# Shaping a nanobody against a HigA antidote protein

The target is a HigA family addiction module antidote protein from Cytophagales.

Target sequence: MIRDNNGNEIFSGEPTHPGEMLSDELEARGMTQKELARAIEVSATFVSELVRGKKSVSLRIALKLETALAIDAEFWVNAQRNYNRGIAYLKAKNELKQLNLSPAKQKSLLQAVA

Starting nanobody: QVQLQESGGGLVQPGGSLRLSCAASGFTFSKASMYWVRQAPEKGLEWVSTILAGSGTTYYKDSVKGRFTVSRDNAKNTLYLQMNSLKPEDAAQYYCATALSVDGKYRRYRGQGTQVTVSS

Predicted starting complex, target first:
């Protein structure tokens, strides 16, 4: 678990993909994935993969989501960026473990990467 | 008409706490997801937090996770933001917002905001 200089948690467990947030929002609105796919002019398969975390929310998709759902593109972009940073951090953590470094050394290097 | 009125802002020292409120009217509050956004001088609007209608699931901008808590009271048509461990970068005009379907198209509604100032 990583904390900032004030002791606040930065990354804990698996990072949340913006597709999970999208799925929850569609459910709250009673909107189907097919309806969203039509509104943002993509395939239903693309929306399914986005919701399942298999596709990233690009700036273009974030803008289309803003138009269709009235949720700021900045929300989607930041959520995707935070997810990408969390995944990269977990990947680095696993790689450092494979090098059999001391826990203190691993912590130092992970703080530098974070 | 849709109305959102924020309150609870003020001046606080770094590390301090504030609780913002947002009184809502003119729509079915319990069926609307609610958002907090903020705007600092010379910056654009920044999403801060979301609370979904049905599930009540909450989401936060990464920089406020663990310090801010969004909640709602559907009986009082009121949205809240509890802000703890405030930092200078949290200083901004805070707005509550929602997205409502009008004529088959979602539109954003927000209030006039409440000012949060964090001084050393």

The site is largely helical. It offers the target's nonpolar Met21, Ala70, Ile71 and Phe75, its acidic Glu20, Asp24, Glu25, Glu66 and Asp72, and several arginines.

Every complex here is a computed model, and every outcome is predicted rather than measured. Numbering runs sequentially along each chain, without an antibody scheme. Swapped residues always belong to the binder, and each round starts from the best design so far, the baseline.

## Round 1

What follows from Gly54 to Leu and Tyr106 to Pro? Gly54, in CDR2, has no steady partner, while Tyr106, in CDR3, rests against target Arg29, Met31 and Leu69.

Prediction: The design ranks better, and both swaps enter the baseline. Leu54 lies against target Asp24, Glu27 and Ala28, its backbone hydrogen-bonding to Asp24. Pro106 touches target Ala68 and Leu69, and binder Ser55 and Thr57 gain hydrogen bonds. A better seated CDR2 may explain the gain, though neither swap is isolated.

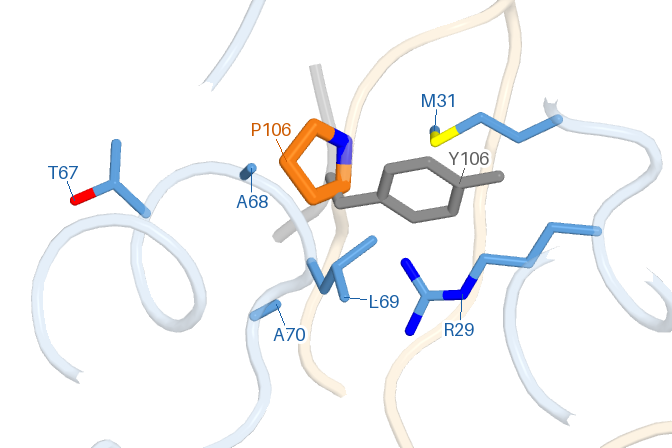
Tyr106 to Pro near target Arg29, Ala68 and Leu69, with the old side chain gray, the new orange and the target's residues blue. Dashes in these pictures mark polar contacts in a single prediction; only those that persist from model to model count as bonds in the text.

## Round 2

In CDR1, Ser33 hydrogen-bonds to target Glu25, and Tyr35 touches target Met21 and Ile71. How do Ser33 to Tyr and Tyr35 to Leu fare?

Prediction: They rank worse. Tyr33 reaches target Met21, Glu25 and Ile71 but lacks the hydrogen bond, and Leu35 finds no lasting contact. Binder Trp47 and Arg108 also lose hydrogen bonds, suggesting a wider disturbance.

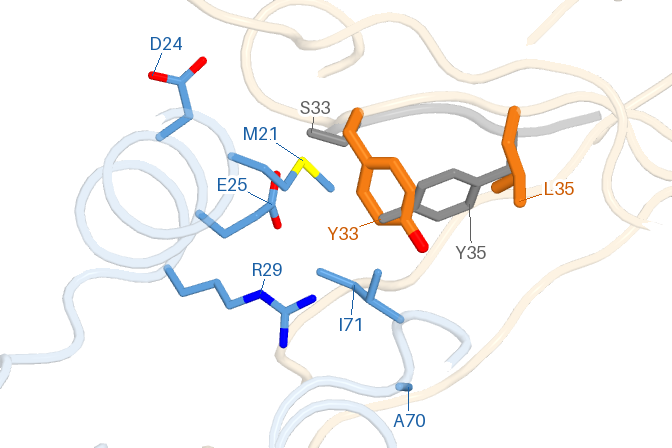
Ser33 to Tyr and Tyr35 to Leu beside target Met21, Glu25 and Ile71.

## Round 3

Lys31 in CDR1 grazes target Ala28, and Pro106 sits against target Ala68 and Leu69. What about Lys31 to Met with Pro106 to Val?

Prediction: The pair ranks far worse, with no reliable pose. Proline restricts the backbone, so its removal may loosen CDR3.

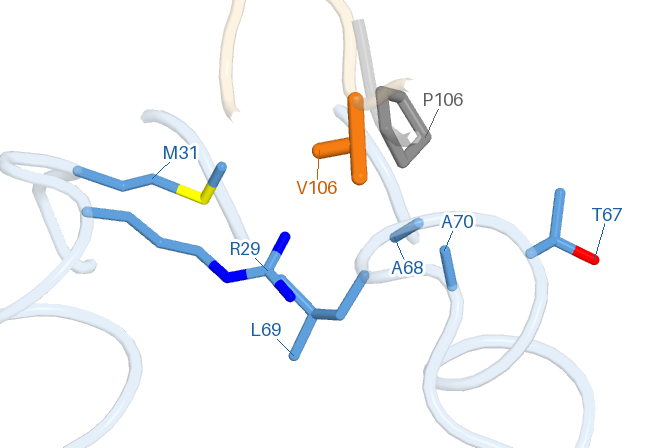
Pro106 to Val beside target Ala68, Leu69 and Ala70.

## Round 4

Tyr35 covers target Met21 and Ile71. Ala99 in CDR3 touches target Ala70 and makes a backbone hydrogen bond to target Arg29. Where do Tyr35 to Leu and Ala99 to Arg lead?

Prediction: The design ranks far worse and cannot be placed confidently. Arginine may crowd the site or repel target Arg29, while leucine gives up the aromatic ring.

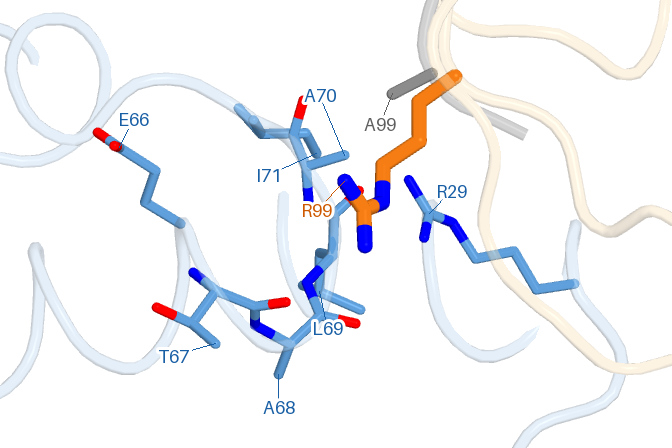
Ala99 to Arg, overlaid on the baseline pose, near target Arg29 and Ala70.

## Round 5

What of Ala99 to Gln and Ser101 to Glu, both in CDR3? The alanine contacts target Arg29 and Ala70, and the serine only brushes that arginine.

Prediction: This ranks far worse, without a trustworthy pose. Glutamate could in principle pair with target Arg29, but there may be too little room for longer side chains.

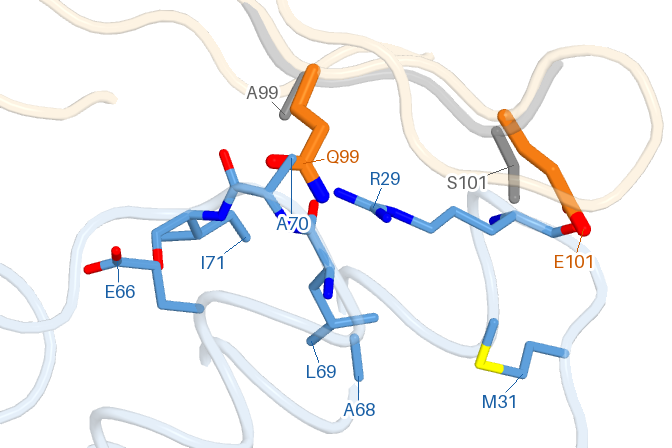
Ala99 to Gln and Ser101 to Glu, overlaid on the baseline pose, near target Arg29 and Ala70.

## Round 6

In CDR2, Ala53 skims target Asp24, and Tyr59 leans on target Phe75 and Ala79. What happens with Ala53 to Arg and Tyr59 to Glu?

Prediction: The variant ranks worse. Arg53 touches target Ala28, while Glu59 keeps the old partners and adds target Asn78 and a hydrogen bond to target Asn82. However, binder Trp47, Leu52 and Leu54 lose interactions, which may outweigh those gains.

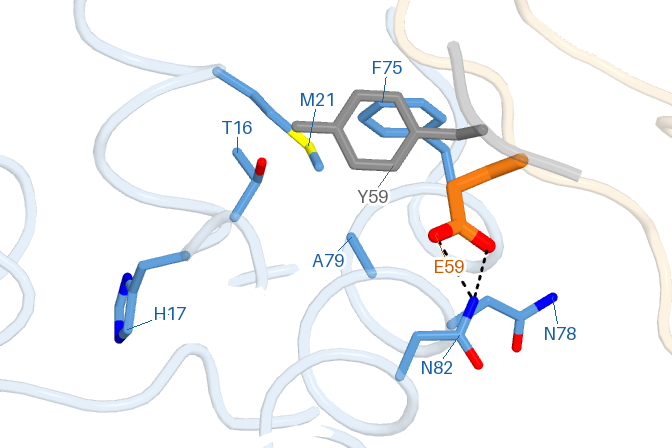
Tyr59 to Glu among target Phe75, Ala79 and Asn82.

## Round 7

Ser33 bonds to target Glu25. Arg108 in CDR3 forms salt bridges with target Glu66 and Asp72 and hydrogen-bonds to the backbone of target Ala70. How do Ser33 to Arg and Arg108 to His compare?

Prediction: They rank far worse, and no convincing complex emerges. Histidine, shorter and mostly neutral, probably cannot bridge both acids.

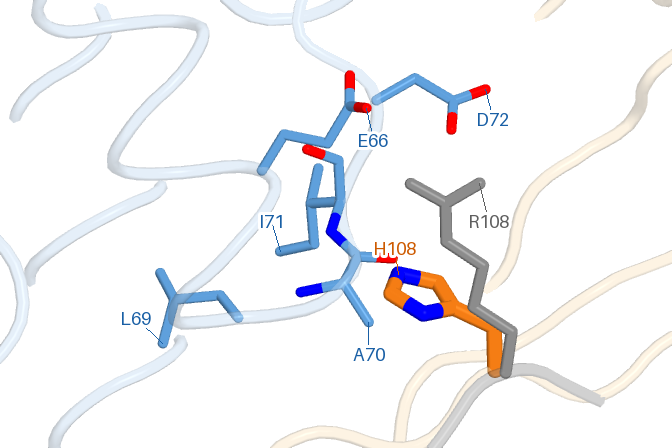
Arg108 to His, overlaid on the baseline pose, near target Glu66 and Asp72.

## Round 8

Ala99 meets target Arg29 and Ala70, and Ser101 just reaches target Arg29. What do Ala99 to Gly and Ser101 to Thr bring?

Prediction: The design ranks about the same, so the baseline stays. Thr101 hydrogen-bonds to target Arg29, and Gly99 keeps its backbone bond but loses target Ala70. Binder Thr57 and Arg108 lose hydrogen bonds, so gains and losses may cancel.

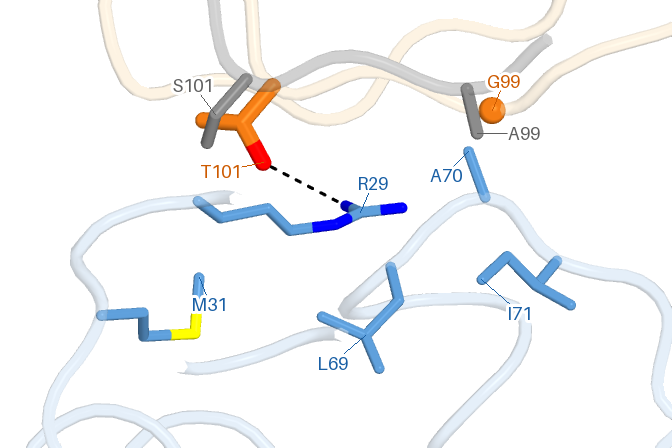
Ala99 to Gly and Ser101 to Thr beside target Arg29 and Ala70.

## Round 9

Thr50 in CDR2 rests on target Phe75, and Arg107 in CDR3 grazes target Ala70. What comes of Thr50 to Asp and Arg107 to Met?

Prediction: The result ranks worse and adopts a different pose. Asp50 forms a salt bridge with target Arg81, and Met107 brushes target Asp24. A charge may be unwelcome against the nonpolar ring of target Phe75.

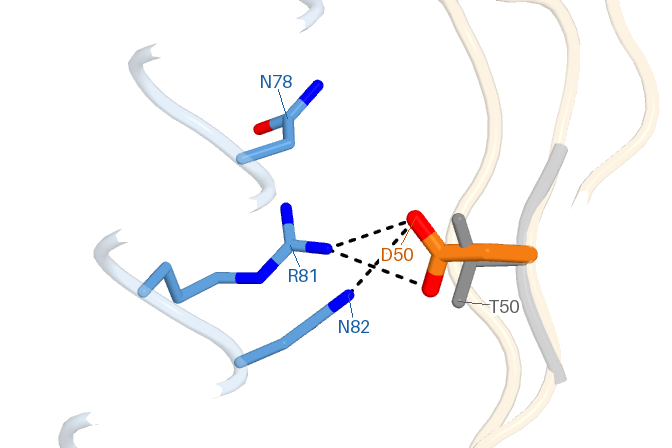
Thr50 to Asp near target Asn78, Arg81 and Asn82, with the baseline laid onto the variant's pose.

## Round 10

Ala53 lightly touches target Asp24, while Arg108 pairs with target Glu66 and Asp72. How about Ala53 to Tyr and Arg108 to Asp?

Prediction: These rank far worse, leaving the pose uncertain. An acid facing two acids is a likely cause, though tyrosine's bulk could contribute.

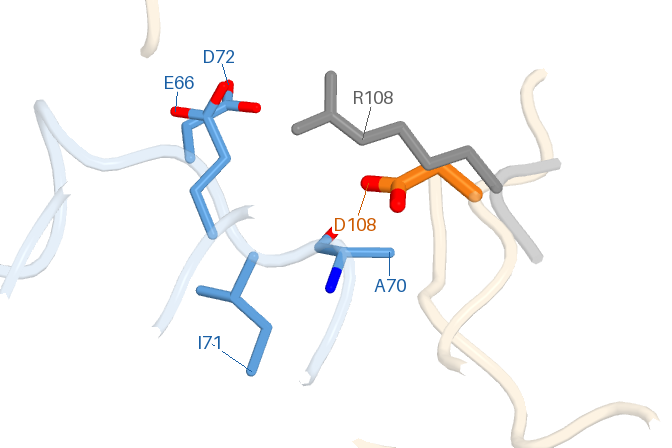
Arg108 to Asp, overlaid on the baseline pose, near target Glu66 and Asp72.

## Round 11

What if the swaps are Ser33 to Thr and Arg108 to Leu? The serine bonds to target Glu25, and the arginine to target Glu66, Ala70 and Asp72.

Prediction: The design ranks far worse and lacks a dependable pose. Threonine retains a hydroxyl, whereas leucine cannot form salt bridges, making it the likelier cause, though unproven.

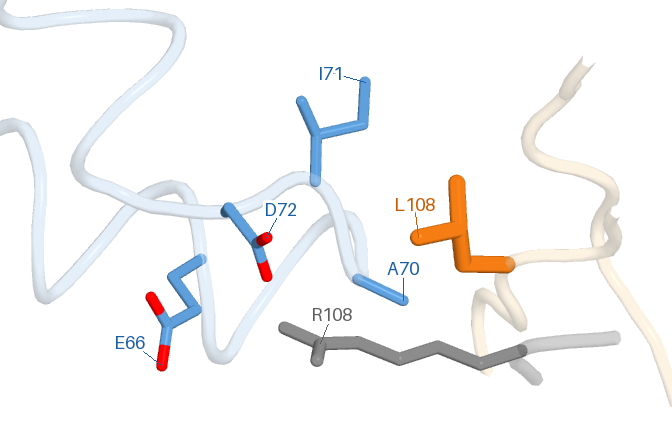
Arg108 to Leu beside target Glu66, Ala70 and Asp72.

## Round 12

Ser33 engages target Glu25, while Arg107 hardly meets target Ala70. Where do Ser33 to His and Arg107 to Ser land?

Prediction: They rank far worse, with no secure placement. Since Arg107 contributes little contact, histidine's bulk is a plausible cause, but an effect on CDR3 shape remains possible.

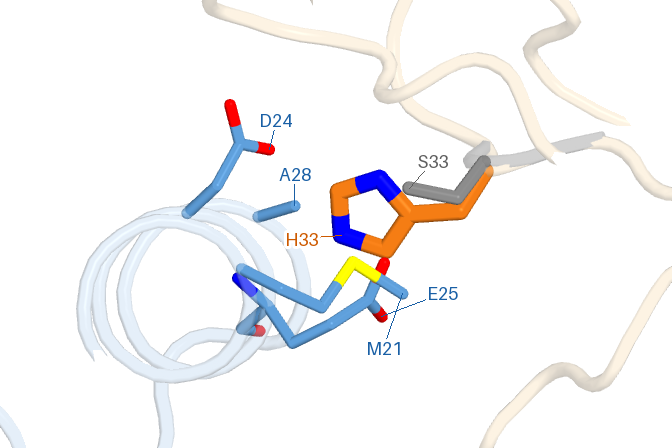
Ser33 to His, overlaid on the baseline pose, near target Met21 and Glu25.

## Round 13

Lys31 skims target Ala28, and Ser33 hydrogen-bonds to target Glu25. What results from Lys31 to Asn with Ser33 to Tyr?

Prediction: The pair ranks far worse and yields no credible pose. Losing serine's bond may matter, but contacts do not explain why the drop exceeds that of round 2.

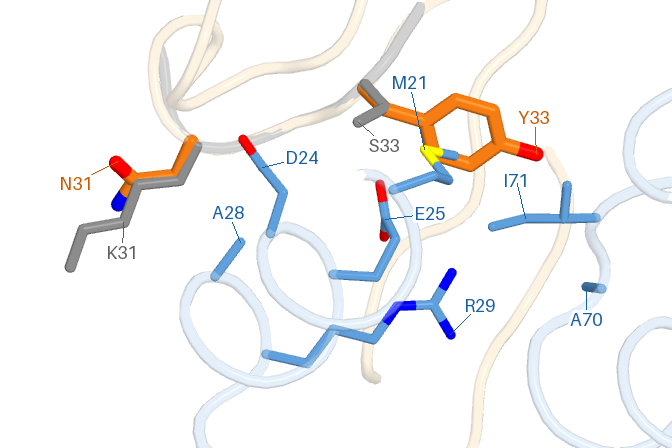
Ser33 to Tyr and Lys31 to Asn, overlaid on the baseline pose, near target Glu25 and Ala28.

## Round 14

Tyr59 lies against target Phe75 and Ala79, and Ser101 brushes target Arg29. How do Tyr59 to Phe and Ser101 to Thr perform?

Prediction: The design ranks better, and both swaps join the baseline. Phe59 keeps both partners and adds target Thr16, while Thr101 hydrogen-bonds to target Arg29. A ring without a hydroxyl may suit this largely nonpolar patch, and threonine may help when Ala99 is retained. Their contributions cannot be separated.

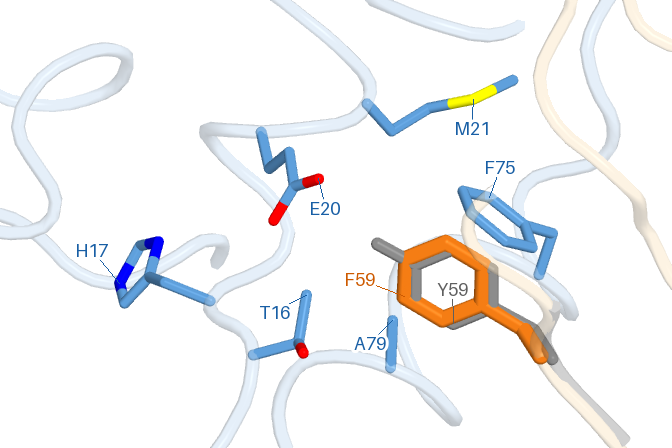
Tyr59 to Phe among target Thr16, Phe75 and Ala79.

## Round 15

Tyr35 contacts target Met21 and Ile71, and Pro106 now spans target Ala68, Leu69 and Ala70. What follows Tyr35 to Pro and Pro106 to Leu?

Prediction: The variant ranks far worse, its pose unresolved. Proline may distort the strand at position 35, while leucine may relax the CDR3 turn.

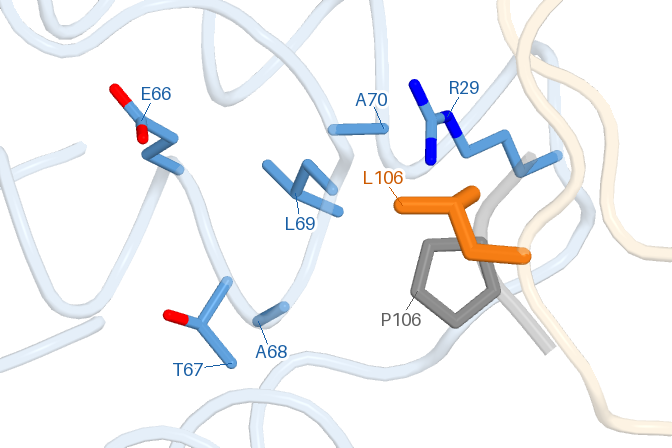
Pro106 to Leu, overlaid on the baseline pose, near target Ala68, Leu69 and Ala70.

## Round 16

Thr57 in CDR2 touches target Thr16 and hydrogen-bonds to target Glu20, and Arg108 still bridges target Glu66 and Asp72. What about Thr57 to Glu and Arg108 to Asp?

Prediction: This ranks far worse, with no reliable complex. Both swaps bring negative charge toward target acids, so repulsion is likely.

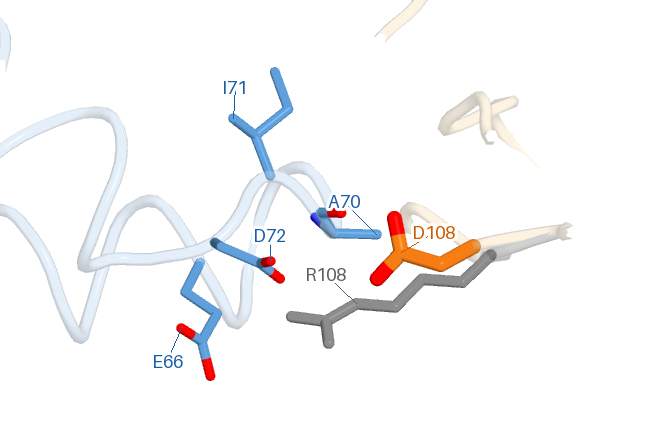
Arg108 to Asp, overlaid on the baseline pose, near target Glu66, Ala70 and Asp72.

## Round 17

With Thr57 against target Thr16 and Glu20, and Arg108 against target Glu66, Ala70 and Asp72, how do Thr57 to His and Arg108 to Ile fare?

Prediction: They rank far worse. His57 retains only target Thr16, and Ile108 merely grazes target Ala70. Binder Leu52 and Ser55 also lose target Glu20. Giving up polar bonds at both acidic patches probably explains the fall.

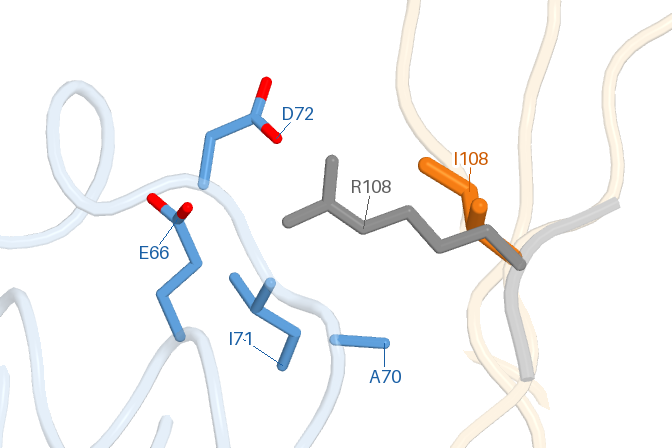
Arg108 to Ile beside target Glu66, Ala70 and Asp72.

## What the target wants

The best design comes from round 14 and carries Gly54 to Leu, Tyr59 to Phe, Ser101 to Thr and Tyr106 to Pro. It ranks far better than the start, and its predicted interface is moderately confident.

Final sequence: QVQLQESGGGLVQPGGSLRLSCAASGFTFSKASMYWVRQAPEKGLEWVSTILALSGTTFYKDSVKGRFTVSRDNAKNTLYLQMNSLKPEDAAQYYCATALTVDGKPRRYRGQGTQVTVSS

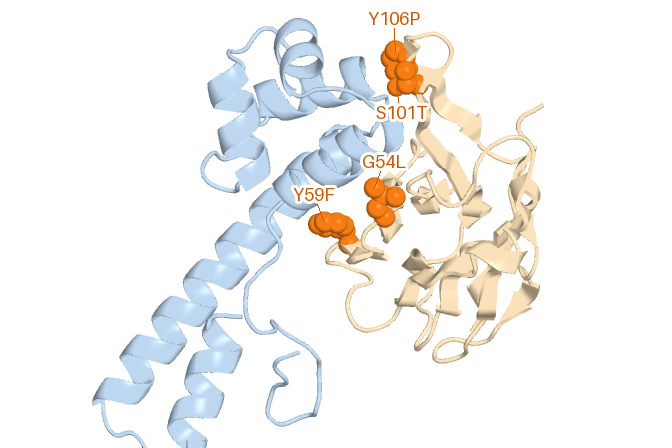
The final complex, with the target pale blue, the binder pale orange and side chains that differ from the start as orange spheres.

The predictions favor polar partners for the target's acids: positively charged Arg108 for target Glu66 and Asp72, and small hydroxyl side chains at binder positions 33, 55 and 57 for target Glu25, Asp24 and Glu20. Binder Thr101 hydrogen-bonds to target Arg29, and the framework's Lys61 and Asp62 add salt bridges.

They also favor aromatic cover for nonpolar patches, with binder Tyr35 on target Met21 and Ile71, and binder Trp47 and Phe59 on target Phe75. The binder's Leu52 and Leu54 lie along the helix around target Asp24, while its compact Ala99 and Pro106 fit beside target Ala70.

Because swaps come in pairs, lessons about single positions remain inferences. Still, the predictions argue against replacing binder Arg108, Ser33, Tyr35 or Pro106, enlarging position 99, or placing acids at positions 50, 57, 59 or 101.